# Reading a minibinder interface on ribosomal protein bS16

The starting design was a 64-residue helical minibinder that laid its second and third helices against bS16, a protein of the small ribosomal subunit, here from Chloroflexota.

Target sequence: MVRIRLARVGLKKQPTYRIVVTDKRNQRDGKPMEIIGHYNPRTRPDTDVVDEARALYWLSVGAQASEAVESIFKRTGTLDRFARLKSKEATLEELVAEWESEERELPDPRTNYPAPAAGESKQKAREAARVAAEEAALTEAE

Starting binder: SRWKEAFERFLERLREEERRRGKLSPEEIEYRLRTARRMFKQFIYSGGQDLGEFMEFVAEMVRQ

Structure prediction before any mutation:
Amino acid sequence: MVRIRLARVGLKKQPTYRIVVTDKRNQRDGKPMEIIGHYNPRTRPDTDVVDEARALYWLSVGAQASEAVESIFKRTGTLDRFARLKSKEATLEELVAEWESEERELPDPRTNYPAPAAGESKQKAREAARVAAEEAALTEAE
Amino acid sequence: SRWKEAFERFLERLREEERRRGKLSPEEIEYRLRTARRMFKQFIYSGGQDLGEFMEFVAEMVRQ
């Protein structure tokens, strides 16, 4: 009934995805019930961004994740946290706090930005983001 | 050189836009901005290289 799936965005650019929650009754070109994440398979490592609180909530009410979403949730630890939630080993608040406290080594800022379709303010935001990622990498490499 | 500052300025613009829209309470706006900050860390730590696309996602999430 309720499903968690990838929705492609940037139709005239290299594909990236939103992680969305949909209902079978509203699944076609209708709006998703909720957008809970972002996925970019073209970066290394893959960009997996998940609103963990919402993902765990939807899973707890029986939402079915696609194979692609399950793979993402496995990498983010969301499936492991869901198992702990189901077994009552932890509360949702504890699991979200655990997610919030995760620390990881920053990736190498080597990038292949997609060619812009038409230069706009979004291009300016992308430039700022690249500078931010490079600065974060330098700070980590200290 | 200040990626976190750029992201925070972006969030401030979203806050102002949502206040003007009037669809969300101030408390709900702040909750969504906190969530965006949590996901910004995740974006940076999981290989984020296209902040523009991430910021588009954040705008959609906050506005939804």
């Amino acid at each position: 009934m309720v499903r968690i799936r990838l929705a492609r965005v940037g139709l005239k650019k290299q594909p990236t995805y939103r992680i969305v929650v949909t209902d079978k009754r509203n699944q076609r070109d209708g709006k998703p019930m909720e957008i809970i994440g972002h996925y970019n398979p073209r970066t290394r490592p893959d960009t997996d961004v998940v609103d963990e609180a919402r993902a765990l909530y939807w899973l707890s009410v029986g939402a079915q994740a696609s194979e692609a979403v399950e793979s993402i949730f496995k990498r983010t630890g969301t499936l492991d946290r869901f198992a702990r939630l189901k077994s009552k080993e932890a509360t949702l608040e504890e699991l979200v706090a655990e997610w919030e406290s995760e620390e990881r080594e920053l990736p190498d800022p080597r990038t292949n930005y997609p060619a812009p379709a038409a230069g706009e303010s979004k291009q300016k935001a992308r430039e700022a983001a690249r500078v931010a990622a490079e600065e974060a990498a330098l700070t980590e490499a200290e | 050189s200040r990626w976190k500052e750029a992201f925070e300025r972006f969030l401030e613009r979203l806050r102002e836009e949502e206040r003007r829209r009037g669809k969300l309470s101030p408390e709900e706006i702040e909750y969504r901005l906190r969530t965006a900050r949590r996901m910004f860390k995740q974006f940076i730590y999981s290989g984020g290289q296209d902040l523009g696309e991430f910021m588009e996602f954040v705008a959609e999430m906050v506005r939804q």

On binder helix 2, T35, R38, M39 and Q42 covered a patch formed by target strand residues V49 to D51 and target helix residues W99 and E100. Binder I44 and Y45 reached the target loop around L106. On helix 3, E53, F54, F57 and E60 lay across the target's strands, and the terminal Q64 hydrogen-bonded to the backbone of target I35.

All structures and outcomes here reflect a prediction model's view of the interface, not laboratory measurements. Each mutant was built from and compared with the template, meaning the best design up to that point.

## The scaffold and the edges of the interface

The double mutant K4E+M55Q scored above the starting design. Neither position 4 on helix 1 nor position 55 on helix 3 held a steady target contact before or after, but the binder shifted and its Q42 gained packing against target V50. The contacts don't really explain the improvement, and neither mutation was tested alone. Both were carried forward.

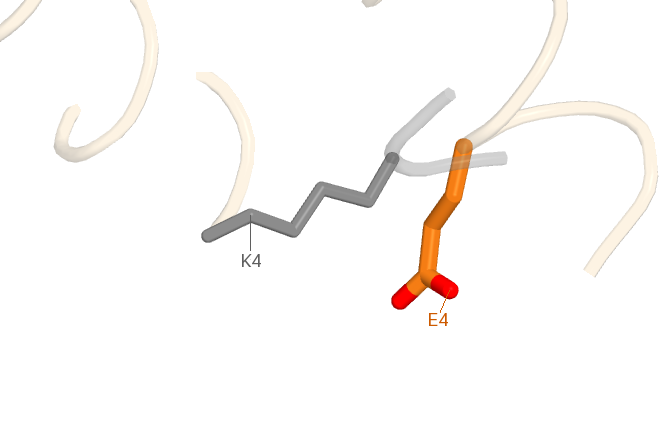
K4E, with no target residue near enough to draw; in the close-ups the old side chain is gray, the new one orange and target residues blue. Here and below, any dashes link polar atoms that lie close in one sampled model; only those that persist from model to model count as bonds in the text.

E60A, on helix 3, was predicted to be harmless but no help, so the template stayed. The glutamate had formed a salt bridge with target R18, whereas alanine only grazed R18 and I35. The pose shifted, with binder F54 gaining contact with target H38 while packing on target V50 and a hydrogen bond to target T16 were lost. The salt bridge was apparently dispensable, as can happen when water competes for both charges.

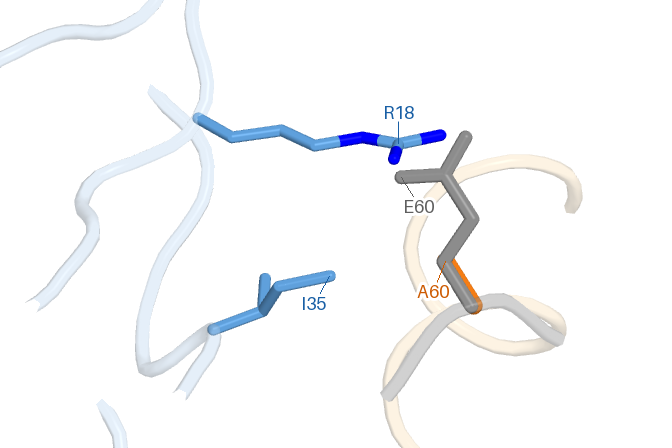
E60A beside target R18 and I35.

Y31R, on helix 2, left computed binding about level and was not kept. The tyrosine had only brushed target A53, and the arginine found no steady partner. In the shifted pose, binder R38 gained a hydrogen bond to the backbone of target E100, with no net benefit.

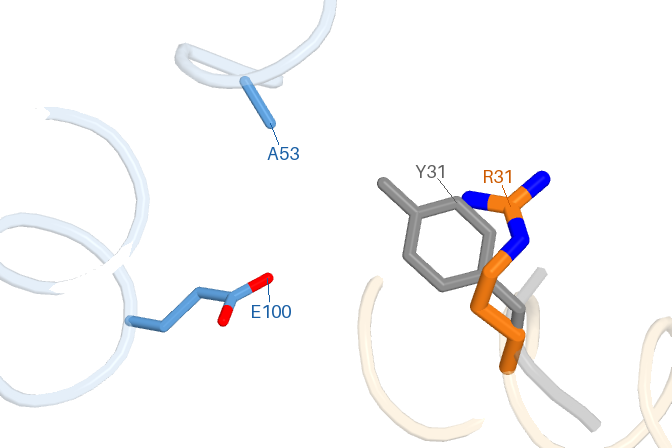
Y31R with target A53 and E100.

## Along helix 2

S46P, at the end of helix 2, was predicted to be harmful and was dropped. Serine had rested against target T47 and hydrogen-bonded to the backbone of target D48, while proline made no lasting contact. Proline has neither a hydroxyl nor a backbone NH, so it probably cost that bond and may have distorted the helix end. The binder moved, and new hydrogen bonds to target Q14 and N40 did not compensate.

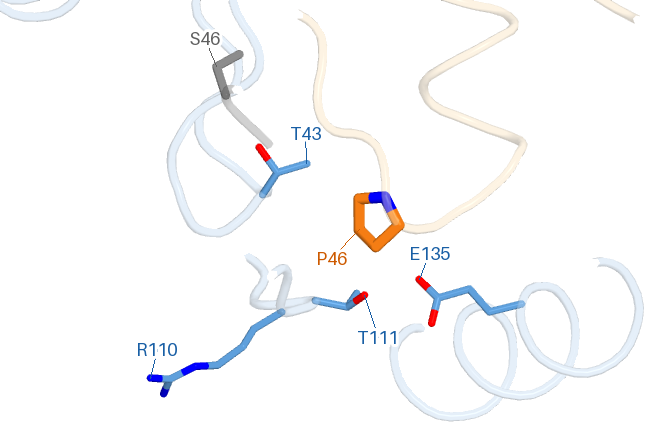
S46P, with the old binder laid onto the new pose, and target T43, R110, T111 and E135.

With R38H, computed binding went up, and this mutant became the template. Both arginine and histidine packed against target W99 and E100. A compact ring may suit the tryptophan's surroundings better than a long, flexible side chain. That is only an inference, since the contacts showed no obvious gain and the shifted binder actually lost contacts with target V50, T47 and N40.

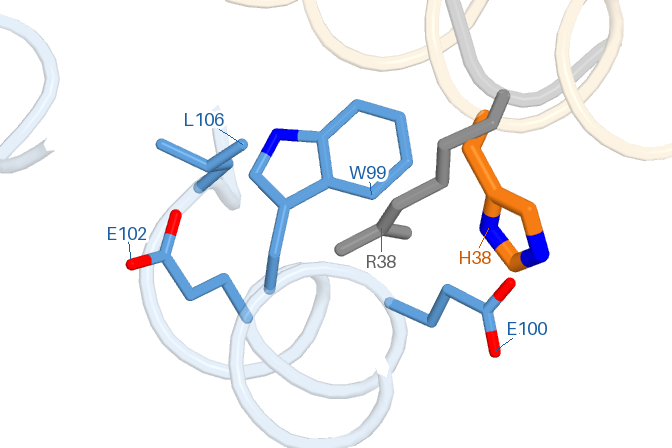
R38H among target W99, E100, E102 and L106.

Y31R was tried again on this new template and scored below it, so tyrosine stayed. A glancing contact with target A53 became one with target R54, and the pose shifted. Repulsion between the two arginines is conceivable in this pose, though so light a contact is thin evidence. The earlier neutral result had not carried over to a background differing by one residue.

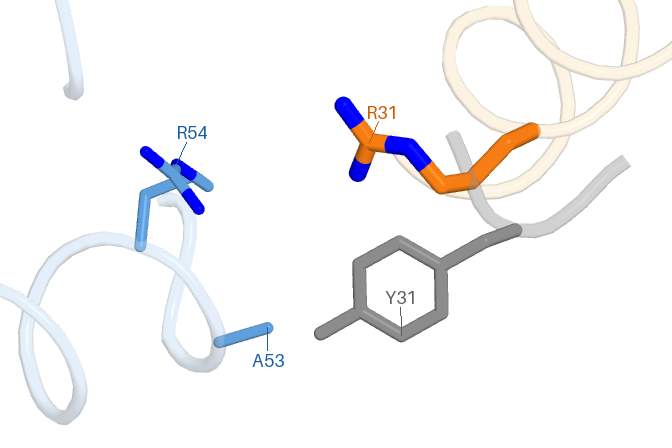
Y31R next to target A53 and R54.

## Helix 3 against the target's strands

F57T was predicted to be helpful and was carried forward. Phenylalanine had spread over target R18, I35, G37 and H38. Threonine touched only R18, but added a hydrogen bond to it. The binder also resettled: its E53 let go of target T16, while its loop residue D50 gained hydrogen bonds to target T16 and N40 and a salt bridge with target R42. The smaller, polar side chain may have both suited the arginine and made room for this new seating.

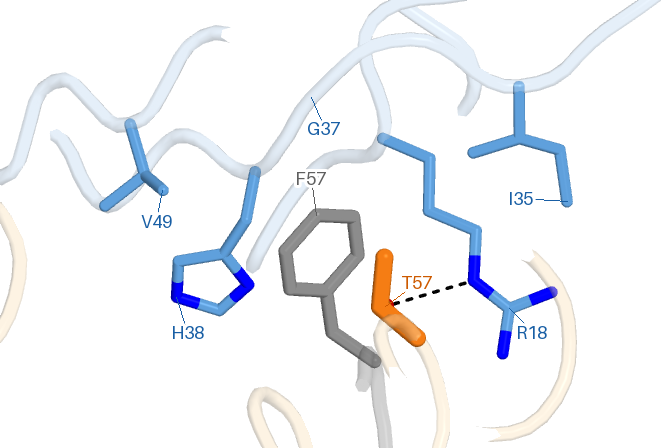
F57T facing target R18, I35, G37, H38 and V49.

## From the end of helix 2 into helix 3

Y45R scored about the same as the template and was not adopted. The tyrosine had lain against target loop residues P45, R104 and E105. Arginine instead contacted target E103 and L106, forming a salt bridge with E103. One set of contacts seems to have been traded for another of similar worth.

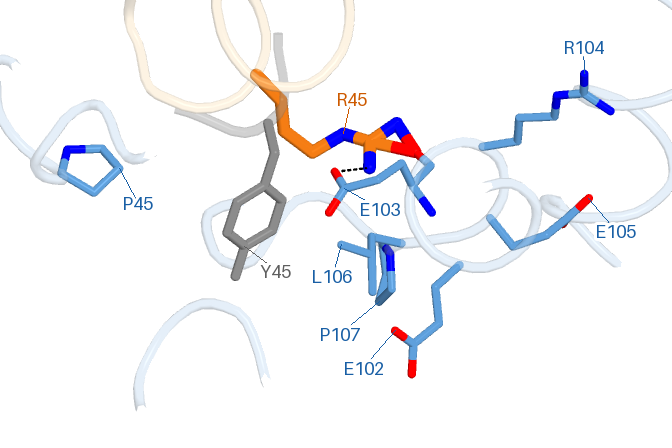
Y45R with target P45 and the stretch from E102 to P107.

G47N, in the loop between the helices, made no real difference to computed binding, and glycine was retained. Asparagine reached target P107, where glycine had had no steady partner, and the shifted pose brought binder F43 and S46 into new interactions with target T47. Extra contacts alone did not make a better prediction.

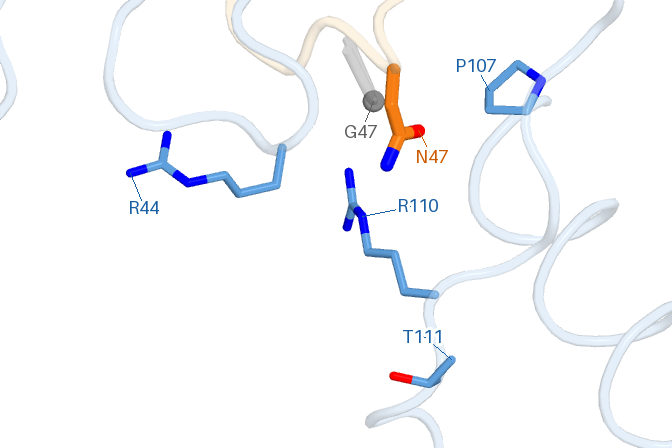
G47N near target R44, P107, R110 and T111.

F54E, on helix 3, sent computed binding sharply down and was discarded. The phenyl ring had sat against target H38 and V49, whereas glutamate hardly reached H38 and left V49 altogether. Binder D50 also lost its hydrogen bonds to target T16 and N40. A carboxylate is costly to take out of water, and this largely nonpolar spot probably offered little in return.

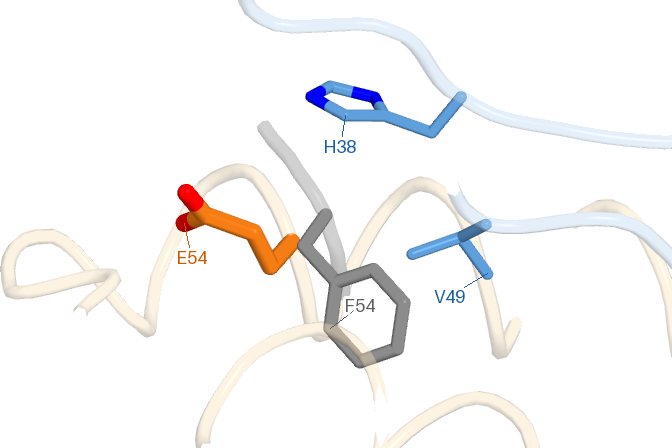
F54E opposite target H38 and V49.

Back in the loop, Q49Y was predicted to be harmless, with no gain, and the template stood. Tyrosine kept the glutamine's contact with target T43 and added target P114, while binder E53 picked up a salt bridge with target R18. The position seemed to have room for a ring without needing one.

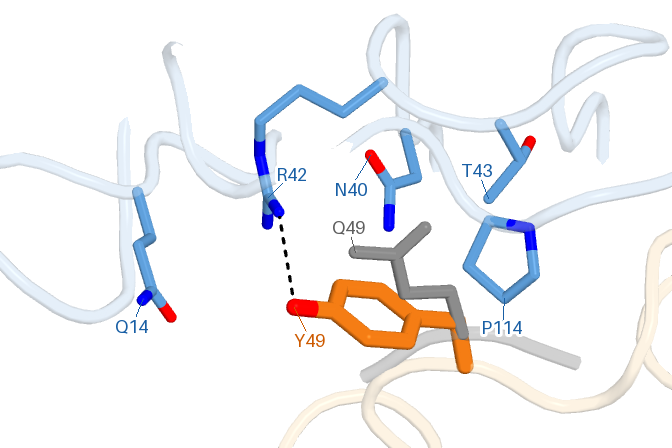
Q49Y with target Q14, N40, R42, T43 and P114.

## Helix 2 facing target V49, W99 and E100

K41D scored far below the template and was rejected. Lysine had only skimmed target E100, yet with aspartate the binder could no longer be placed with confidence. Reversing the charge near a glutamate may have caused repulsion, and aspartate is also a poor helix former. Without a reliable pose, neither idea could be checked.

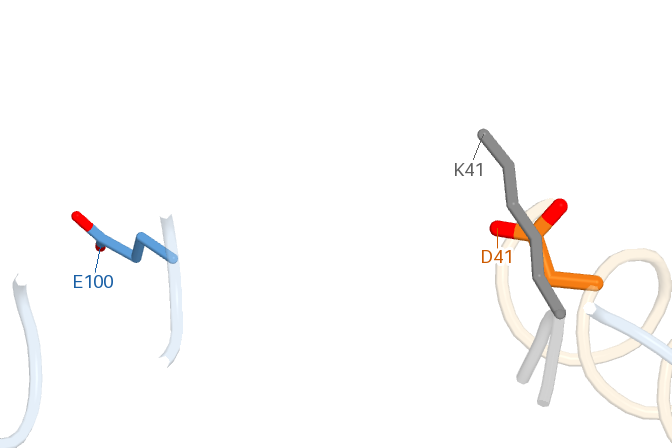
K41D and target E100.

H38Q+Y45R was predicted to be very harmful and was not kept. Glutamine still packed against target W99 and E100, but lacked the hydrogen bond that histidine made to the E100 backbone in this template. Binder R45 had no steady contact, the pose shifted, and binder D50 lost its links to target T16, N40 and R42. Because Y45R alone had been neutral on the same template, the likely cause was H38Q, by itself or in combination with Y45R.

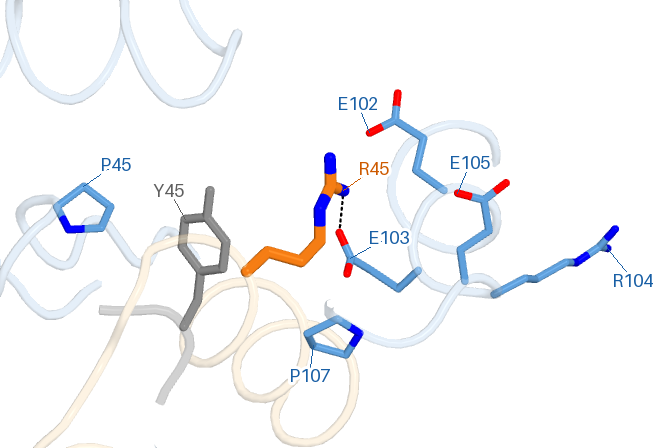
Y45R in the double mutant, with target P45, E102 to E105 and P107.

Computed binding went down with M39N, so methionine stayed. It had spanned target V49, D51 and W99, while the shorter asparagine kept only V49 and added a hydrogen bond to the backbone of target V50. Binder Q42 also came off target W99, and binder D50 lost its hydrogen bonds. The new polar bond apparently could not replace a long, nonpolar side chain bridging the target's strand and helix.

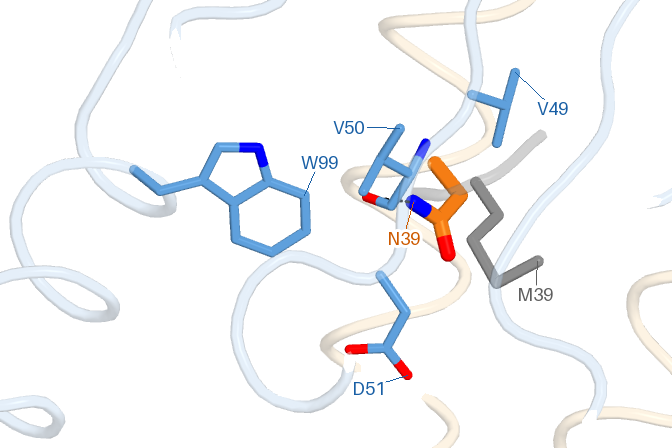
M39N against target V49, V50, D51 and W99.

## Both contact helices and the C-terminus

R34P+F54L, changing helices 2 and 3 together, scored far below the template and was set aside. Proline gave up the arginine's salt bridge with target E100, and leucine only grazed target V49, where phenylalanine had engaged both V49 and H38. In the shifted pose, binder M39 lost target W99. Proline may have disrupted the helix, and leucine may have filled the ring's space poorly, but their effects could not be separated.

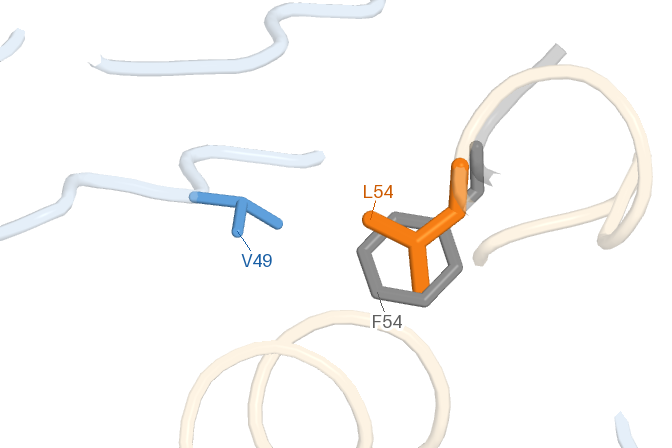
F54L beside target V49, with the old binder laid onto the new pose.

Q64M, at the binder's C-terminus, lowered computed binding steeply and was not retained. Methionine still touched target E34 and I35 and also reached P32, but the hydrogen bond to the I35 backbone disappeared. The binder shifted, its M61 left target I36, and its D50 lost the bonds to target T16 and N40. The glutamine amide may have pinned this end to the target strand in a way that a thioether could not.

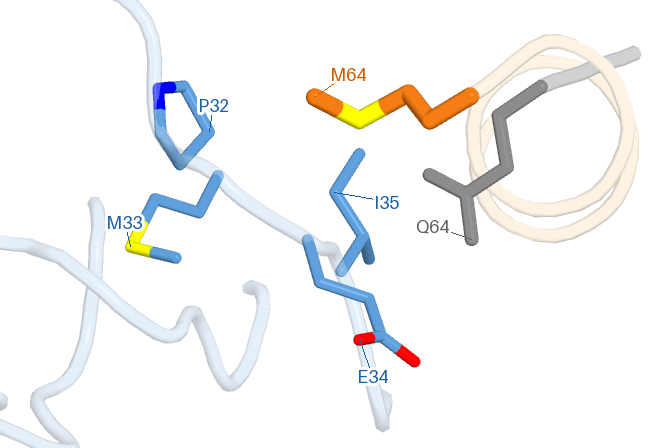
Q64M alongside target P32, M33, E34 and I35.

## The interface as a whole

The best design was the template established by the F57T mutant. It carried K4E+R38H+M55Q+F57T, scored far above the starting design and had a confidently predicted interface.

Final binder: SRWEEAFERFLERLREEERRRGKLSPEEIEYRLRTARHMFKQFIYSGGQDLGEFQETVAEMVRQ

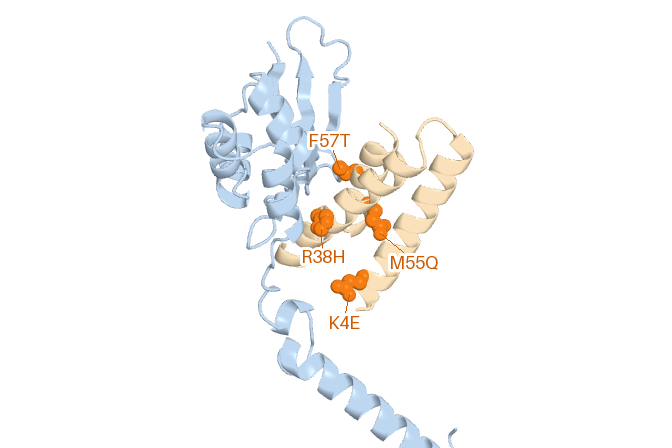
The whole final complex, with the target pale blue, the binder pale orange and the side chains that differ from the start as orange spheres.

The predictions favored a nonpolar center, with binder M39 spanning target V49 and W99, and binder F54 against target H38 and V49. Beside it, they preferred histidine to arginine at binder position 38, facing target W99 and E100. At position 57, facing target R18, they preferred a small, hydrogen-bonding threonine to phenylalanine.

Around that center, they favored keeping binder S46 and Q64, polar residues that hydrogen-bonded to the target backbone. Binder Q42 made a similar bond, and binder D50 linked target T16, N40 and R42, but neither was mutated. D50 lost hydrogen bonds in several poorer mutants, so it may have been an anchor or simply a sign of favorable seating. Binder positions 45, 47, 49 and 60 each tolerated the single mutation tried, without gaining from it.

The predictions argued against acidic residues at binder positions 41 and 54, a short polar residue at 39, proline at 46 and, once histidine occupied 38, arginine at 31. Broadly, they favored matching the local chemistry: exchanging nonpolar packing for a hydrogen bond at position 39 lowered computed binding, and so did the opposite exchange at position 64.